Designing a nanobody against an HPt domain

The site on this HPt domain-containing protein from Pseudomonadota is a helical surface where leucine, valine and proline side chains lie close to acidic and basic ones. A binder has to cover the nonpolar parts while leaving each charge with either a partner or access to water.

Target sequence: MDEILVDWDEFRATRTQLGAAFVRILGYFREDGTKSVAAIEEAMRARDPRGLVMPAHTLKSEARQFGGEKLGALAEDIEMFARHCVESQTSPDEYLPRVVALRPLFEQTLAALEREANPLVQRRPATFGRAVGY

Starting nanobody: QVQLQESGGGLVQPGGSLRLSCAASGRISGINVMSWFRQAPGKEREFVATALSIGGVTFYADSVQGRFTVSRDNAKNTVYLQMNSLKPEDTAVYYCAIDDFSSRRPLYRYWGQGTQVTVSS

A model of the two together, with the target as the first chain:
Amino acid sequence: MDEILVDWDEFRATRTQLGAAFVRILGYFREDGTKSVAAIEEAMRARDPRGLVMPAHTLKSEARQFGGEKLGALAEDIEMFARHCVESQTSPDEYLPRVVALRPLFEQTLAALEREANPLVQRRPATFGRAVGY
Amino acid sequence: QVQLQESGGGLVQPGGSLRLSCAASGRISGINVMSWFRQAPGKEREFVATALSIGGVTFYADSVQGRFTVSRDNAKNTVYLQMNSLKPEDTAVYYCAIDDFSSRRPLYRYWGQGTQVTVSS
């Protein structure tokens, strides 16, 4: 459920803090998050734990900015595991199932954030939308 | 506090099919992975197949790709392994396991007791 994916108190605080820039900054998260997930997948395919570290770190921070706590926690988990693999010179292979979970979690998290950020997209075609001029 | 119960194992001829089931009892909430592993006598336990709780994502060990299909019914907390074109090399005890992402290690906190699959002419 969406409330499990997102801390809506954190989401609202960030929306208040960013004001008019909020929708634009969420759009940057869509772009940056897409790149981070792809970089993590490529690094895992190459069995390159060093290549996992920075995109996981970035995704962790950006997801949490919007209250995407489940996504942020998974990204942090991948980051910390990757750092361990680098230090111990071991393969990241055992984390493959968690890495492959990242893309669907990112997509579901982003969809929840965008649905809440843009009420007109979520509205039914009924007349409830008297503020529809937006 | 999750308990796993595998079923569906048995004796089958080469080229035959079996369908394994693994029912989970207890609460499985959030993002998780249900996986199948197998262990033949005198060998290490090896990964077979995985099904994520989200996104419909599955993936397989190379040795079973194209012959085995994993699926899950989230409403029943059950994962299935359809095994086709079975070979004597597939003879093993098959285990179901869940990774609930609750810690970095161990990755799979919950394991079933296993079900025997024997492929013999």
């Amino acid at each position: 459920m969406d409330e499990i994916l997102v801390d809506w108190d954190e989401f609202r605080a960030t929306r208040t803090q960013l004001g008019a820039a909020f929708v634009r900054i969420l759009g940057y998260f869509r772009e940056d998050g897409t790149k981070s997930v792809a970089a993590i997948e490529e690094a895992m395919r190459a069995r390159d734990p060093r290549g996992l570290v920075m995109p996981a770190h970035t995704l962790k921070s950006e997801a949490r900015q919007f209250g995407g706590e489940k996504l942020g926690a998974l990204a942090e988990d991948i980051e910390m595991f990757a750092r361990h693999c680098v230090e111990s010179q071991t393969s990241p292979d055992e984390y493959l199932p968690r890495v492959v979970a990242l893309r669907p979690l990112f997509e579901q998290t982003l969809a929840a954030l965008e649905r809440e950020a843009n009420p007109l997209v979520q509205r039914r075609p009924a007349t409830f939308g008297r503020a529809v001029g937006y | 506090q999750v308990q796993l119960q595998e079923s569906g194992g048995g004796l089958v001829q080469p080229g035959g099919s079996l369908r394994l089931s693994c029912a989970a009892s207890g609460r499985i909430s959030g993002i998780n992975v249900m996986s199948w592993f197998r262990q033949a006598p005198g060998k290490e336990r090896e990964f077979v197949a995985t099904a994520l709780s989200i996104g419909g994502v599955t993936f397989y060990a190379d040795s079973v790709q194209g012959r085995f299909t994993v699926s899950r019914d989230n409403a029943k907390n059950t994962v299935y392994l359809q095994m086709n074109s079975l070979k004597p090399e597939d003879t093993a005890v098959y285990y179901c396991a869940i990774d609930d992402f609750s810690s970095r290690r161990p990755l799979y906190r919950y394991w079933g007791q296993g079900t025997q699959v024997t492929v013999s002419s």

All structures and binding effects described here come from computation, and none has been measured. Residues are numbered sequentially along each chain, without an antibody numbering scheme. Each variant is built on, and compared with, the best design so far, called the working design.

1. The first mutation is R105→K in the binder's CDR3, where the arginine only grazes target H84. Predicted binding is about the same, and the starting nanobody remains the working design. The lysine finds no lasting contact, while binder R104 comes to rest against target F81. Exchanging one positive side chain for another probably matters little when it is so lightly engaged.

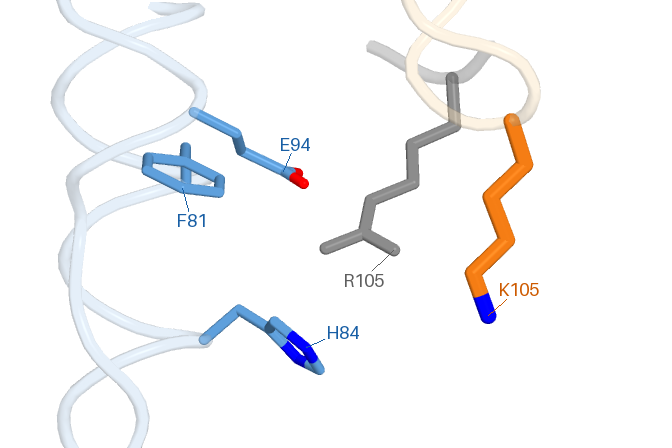
R105→K near target F81, H84 and E94, with the old side chain in gray, the new one in orange and target residues in blue. The close-ups each come from a single predicted structure, whose polar contacts are dashed; the description keeps to bonds found in a majority of the models.

2. This variant combines F59→T in CDR2 with R104→K in CDR3. The phenylalanine lies against target L96, P97 and V100, and the arginine forms a salt bridge with target D77. The pair is predicted to bind far worse and is dropped. No reliable binding geometry emerges, so the contacts cannot explain the loss or assign it to either mutation.

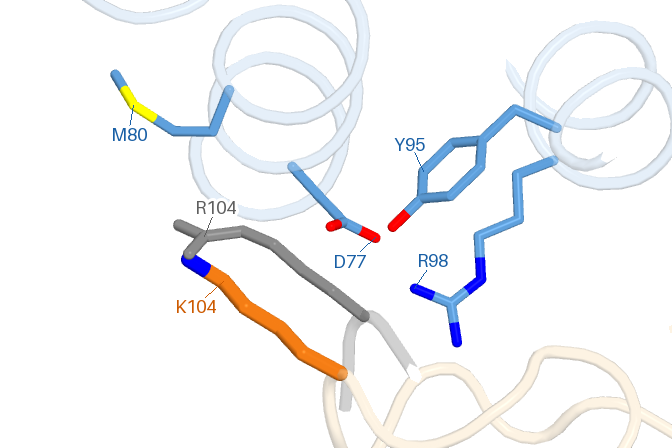
R104→K, with target D77, M80, Y95 and R98.

3. Next come L52→K and I54→S, both in CDR2. The leucine covers target V100 and A101, and the isoleucine meets target P104, L105 and Q108. The result is a far poorer predicted binder, which is set aside. Its placement on the target is uncertain. Putting a charge and a small hydroxyl group over this largely nonpolar stretch plausibly spoils the packing, though either could be responsible.

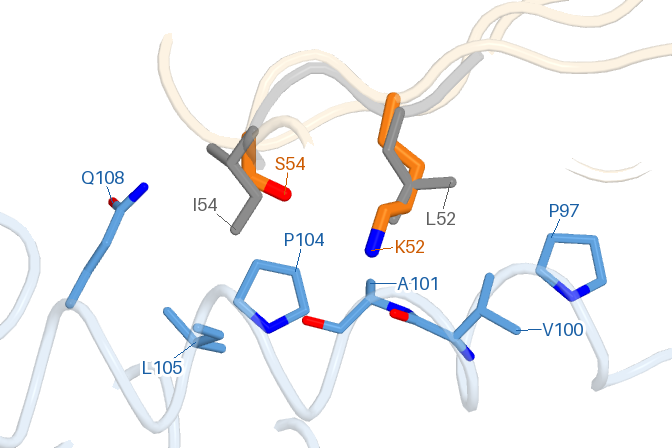
L52→K and I54→S overlaid on the working design's pose, with target P97, V100, A101, P104, L105 and Q108.

4. M34→S changes a CDR1 residue that has no persistent contact with the target. This variant is predicted to bind better and becomes the working design. The serine makes no steady contact either, so the interface offers no direct explanation. This position usually points into a nanobody's core, and a smaller side chain may alter how the loops sit.

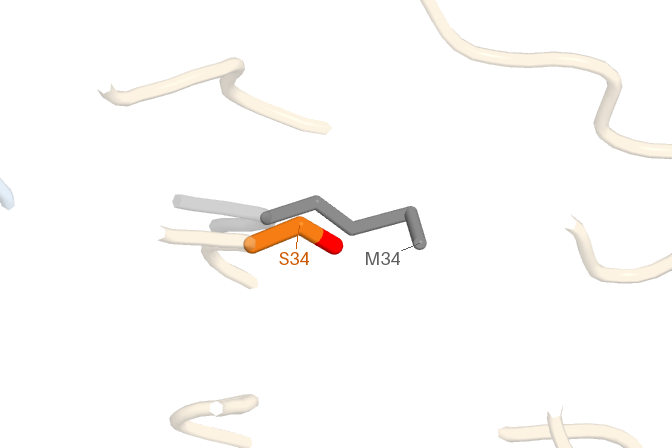
M34→S, with no target residue close enough to be drawn.

5. I54→K replaces the CDR2 isoleucine that rests on target P104, L105 and Q108. With lysine here, the nanobody is predicted to bind far worse, and isoleucine stays. The model cannot place the variant with confidence. A branched hydrocarbon suits the proline and leucine beneath it, whereas lysine would probably have to shed water from its charge with little in return.

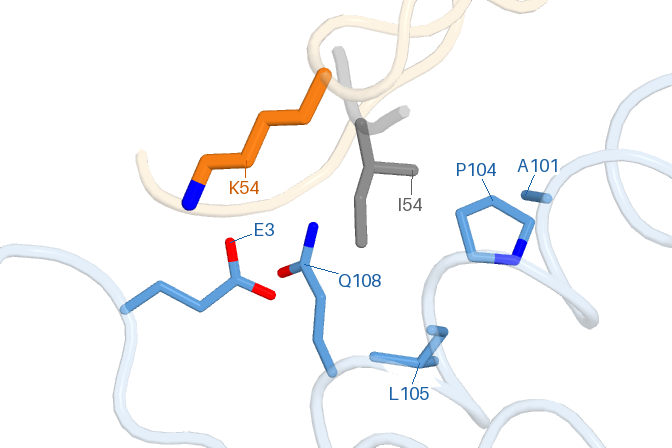
I54→K overlaid on the working design's pose, with target E3, A101, P104, L105 and Q108.

6. In T50→D, the CDR2 threonine being replaced just brushes target P97. The aspartate variant is a much poorer predicted binder and is not kept. It has no dependable pose. The likely difficulty is a carboxylate confined beside a proline ring, which offers neither a positive charge nor a hydrogen-bond donor.

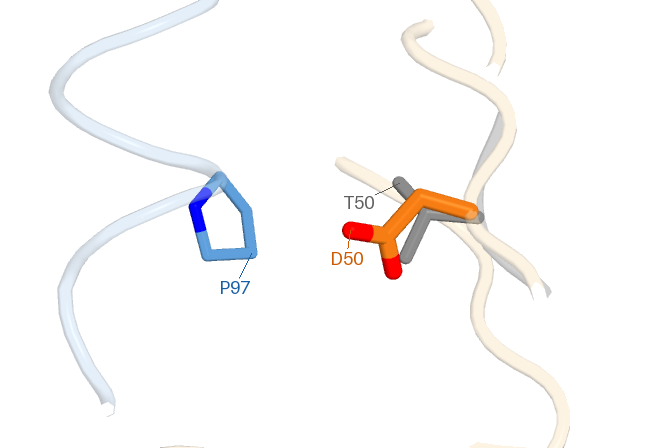
T50→D beside target P97.

7. F59→L in CDR2 is paired with R104→V in CDR3. The phenylalanine still covers target L96, P97 and V100, but in the working design the arginine now only skims target D77, M80, Y95 and R98. Together the mutations give a better predicted binder, and both are carried forward. Leucine keeps the phenylalanine's partners. Valine nestles against target D77, M80 and F81, and its backbone forms a hydrogen bond with target Y95. A compact nonpolar residue may let CDR3 settle closer than a long, flexible one does, but neither mutation is tested alone.

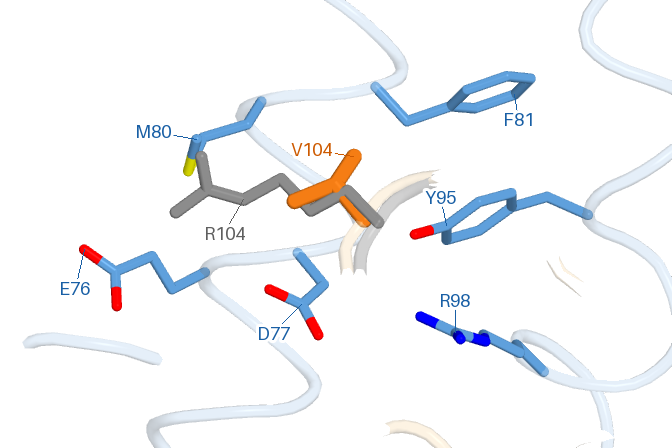
R104→V, with target E76, D77, M80, F81, Y95 and R98.

8. S103→N alters a CDR3 serine linked to target R98 by a backbone hydrogen bond. The variant is predicted to bind worse, so serine is retained. Asparagine preserves that bond, which leaves the loss unexplained by the contacts. Its larger amide may fit the loop's shape less comfortably.

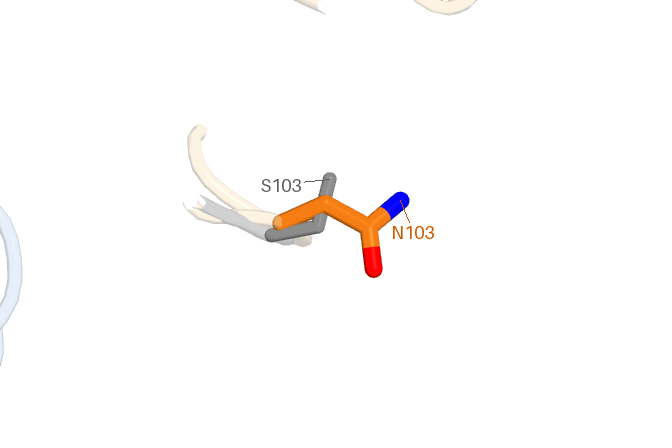
Close-up of S103→N, with no target residue drawn.

9. L52→F puts an aromatic ring in place of the CDR2 leucine over target V100 and A101. This makes a far poorer predicted binder, and the working design stands. No convincing complex is found. Since phenylalanine is also hydrophobic, the probable cause is shape: a broad, rigid ring may not fit between the loop and the helix.

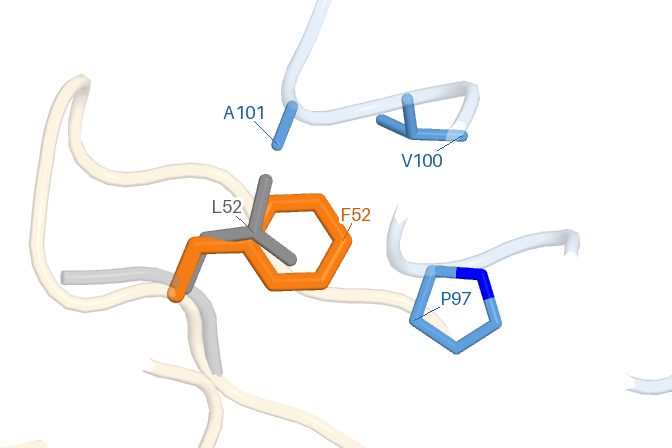
L52→F overlaid on the working design's pose, with target P97, V100 and A101.

10. D99→Y replaces the CDR3 aspartate that forms a salt bridge with target R98. The tyrosine variant is predicted to bind much worse and is discarded. Its position on the target is unresolved. The mutation removes the arginine's countercharge and adds bulk, and both could plausibly disturb the way CDR3 gathers around that residue.

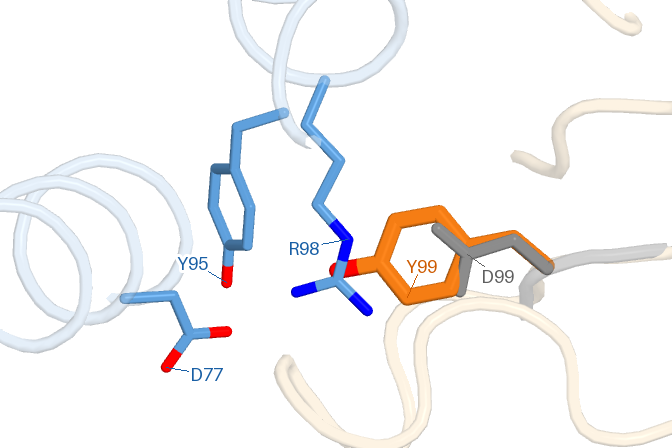
D99→Y overlaid on the working design's pose, with target D77, Y95 and R98.

11. L107→Y changes the CDR3 leucine lying against target E94, Y95 and R98. Here the nanobody is predicted to bind far worse, so leucine remains. The modelled arrangement is too uncertain to show new contacts. Leucine can lie along the carbon-rich parts of these side chains, and the longer tyrosine may crowd them.

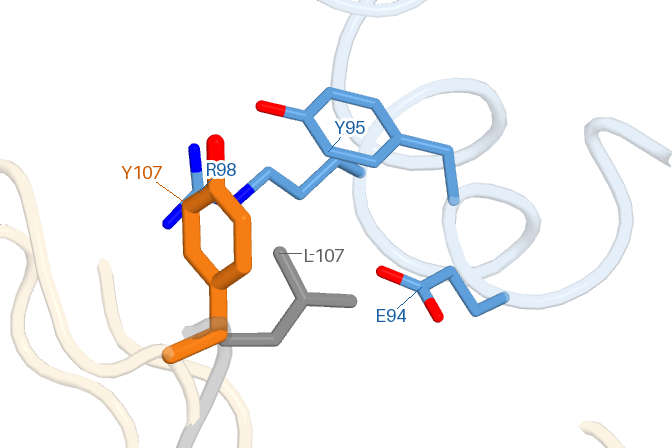
L107→Y overlaid on the working design's pose, with target E94, Y95 and R98.

12. L52→R returns to the CDR2 leucine that covers target V100 and A101. Arginine gives a much poorer predicted binder and is not adopted. Again there is no trustworthy pose. A long, positively charged side chain seems ill suited to this close nonpolar contact, especially with target R98 nearby.

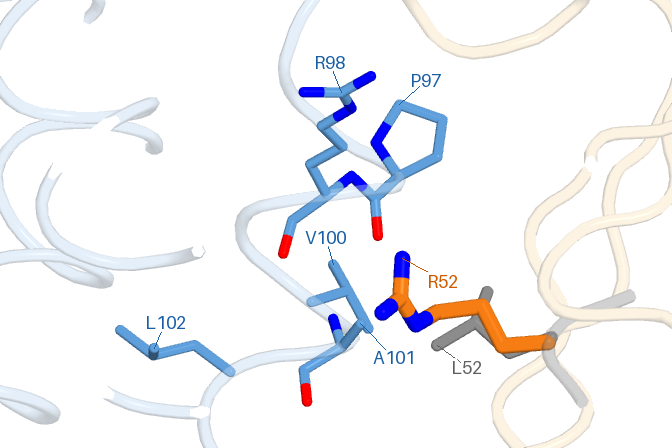
L52→R overlaid on the working design's pose, with target P97, R98, V100, A101 and L102.

13. L52→T exchanges the same leucine, still on target V100 and A101, for threonine. The variant is predicted to bind better and takes over as the working design. Threonine holds on to both target residues, although binder F101 loses its contact with target A101. Set beside lysine, phenylalanine and arginine, this suggests a tight space where a compact, uncharged side chain matters more than hydrophobicity.

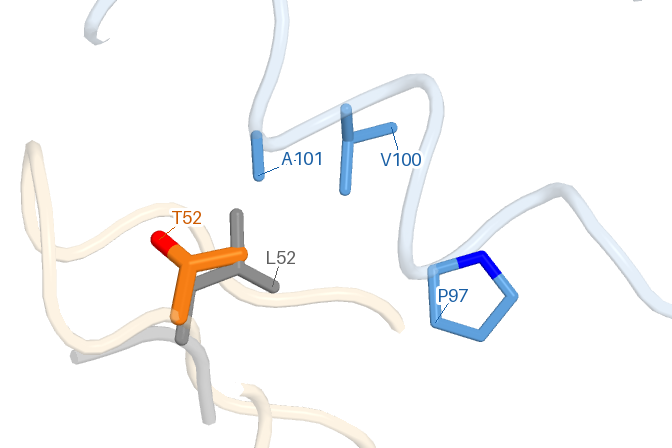
L52→T, with target P97, V100 and A101.

14. D99→S and R105→L are made together in CDR3. The aspartate pairs with target R98, and the arginine by now leans on target F81 and forms a salt bridge with target E94. The combination is predicted to bind far worse and is left behind. It yields no credible placement. Losing the charge pairs is a likely cause, consistent with D99→Y, but the share of each mutation is unknown.

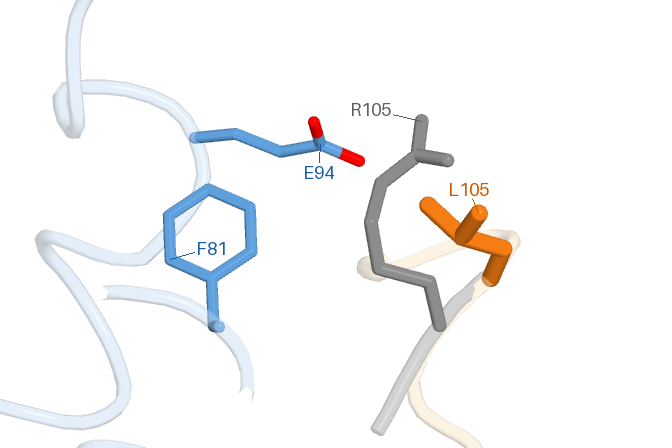
R105→L, with target F81 and E94.

15. L59→G in CDR2 is combined with S102→H in CDR3. The leucine sits on target L96, P97 and V100, while the serine makes only glancing contact with target R98. Predicted binding is essentially unchanged, and neither mutation is kept. Glycine gives up the leucine's packing, and histidine remains at the fringe of target R98. Binder I31 gains a contact with target L105, and binder F47 with target P97, which may compensate.

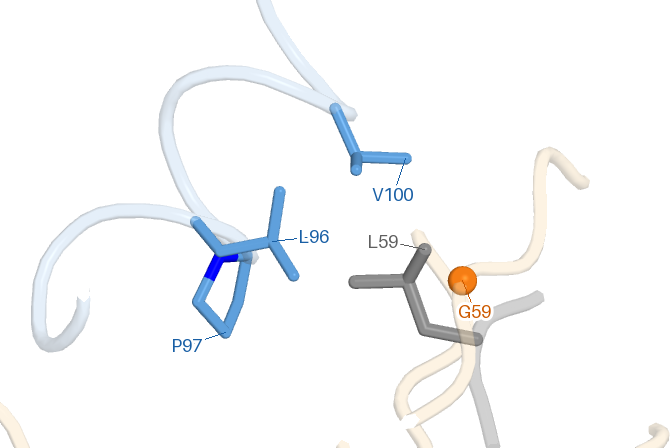
L59→G, with target L96, P97 and V100.

The best design overall comes from variant 13 and carries M34→S, L52→T, F59→L and R104→V. It is predicted to bind far better than the starting nanobody, and its interface is modelled with confidence.

Final nanobody: QVQLQESGGGLVQPGGSLRLSCAASGRISGINVSSWFRQAPGKEREFVATATSIGGVTLYADSVQGRFTVSRDNAKNTVYLQMNSLKPEDTAVYYCAIDDFSSVRPLYRYWGQGTQVTVSS

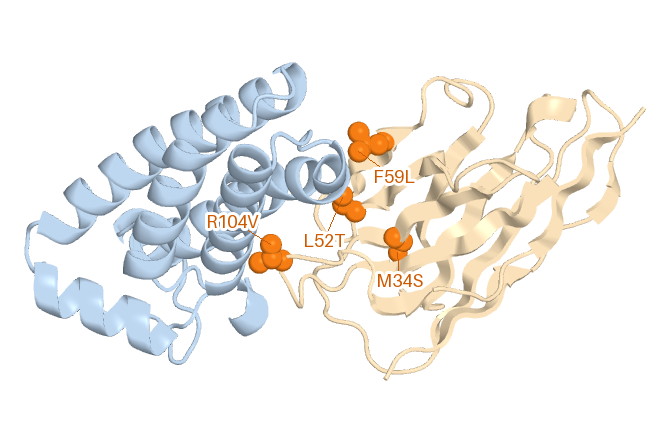
The final complex, with the target in pale blue, the binder in pale orange and side chains that differ from the start as orange spheres.

The predictions favor uncharged, closely fitting side chains along the target's nonpolar stretch from L96 to L105. On the binder, that means threonine at 50 beside target P97, a compact residue such as threonine at 52, and isoleucine at 54 over target P104 and L105. Binder V33, V57 and L59 complete this cover, although position 59 can lose its side chain in at least one combination. Away from the contacts, serine is favored over methionine at binder position 34.

Around target R98, the predictions favor binder D99 as a countercharge, a small S103 for the backbone hydrogen bond, and L107 alongside, with F101 also in contact but untested. Binder V104 suits target M80 and F81, and binder R105 supplies a partner for target E94, though neither contribution is isolated. The changes to avoid are charges at binder positions 50, 52 and 54, aromatic bulk at 52 and 107, and loss of the acid at 99.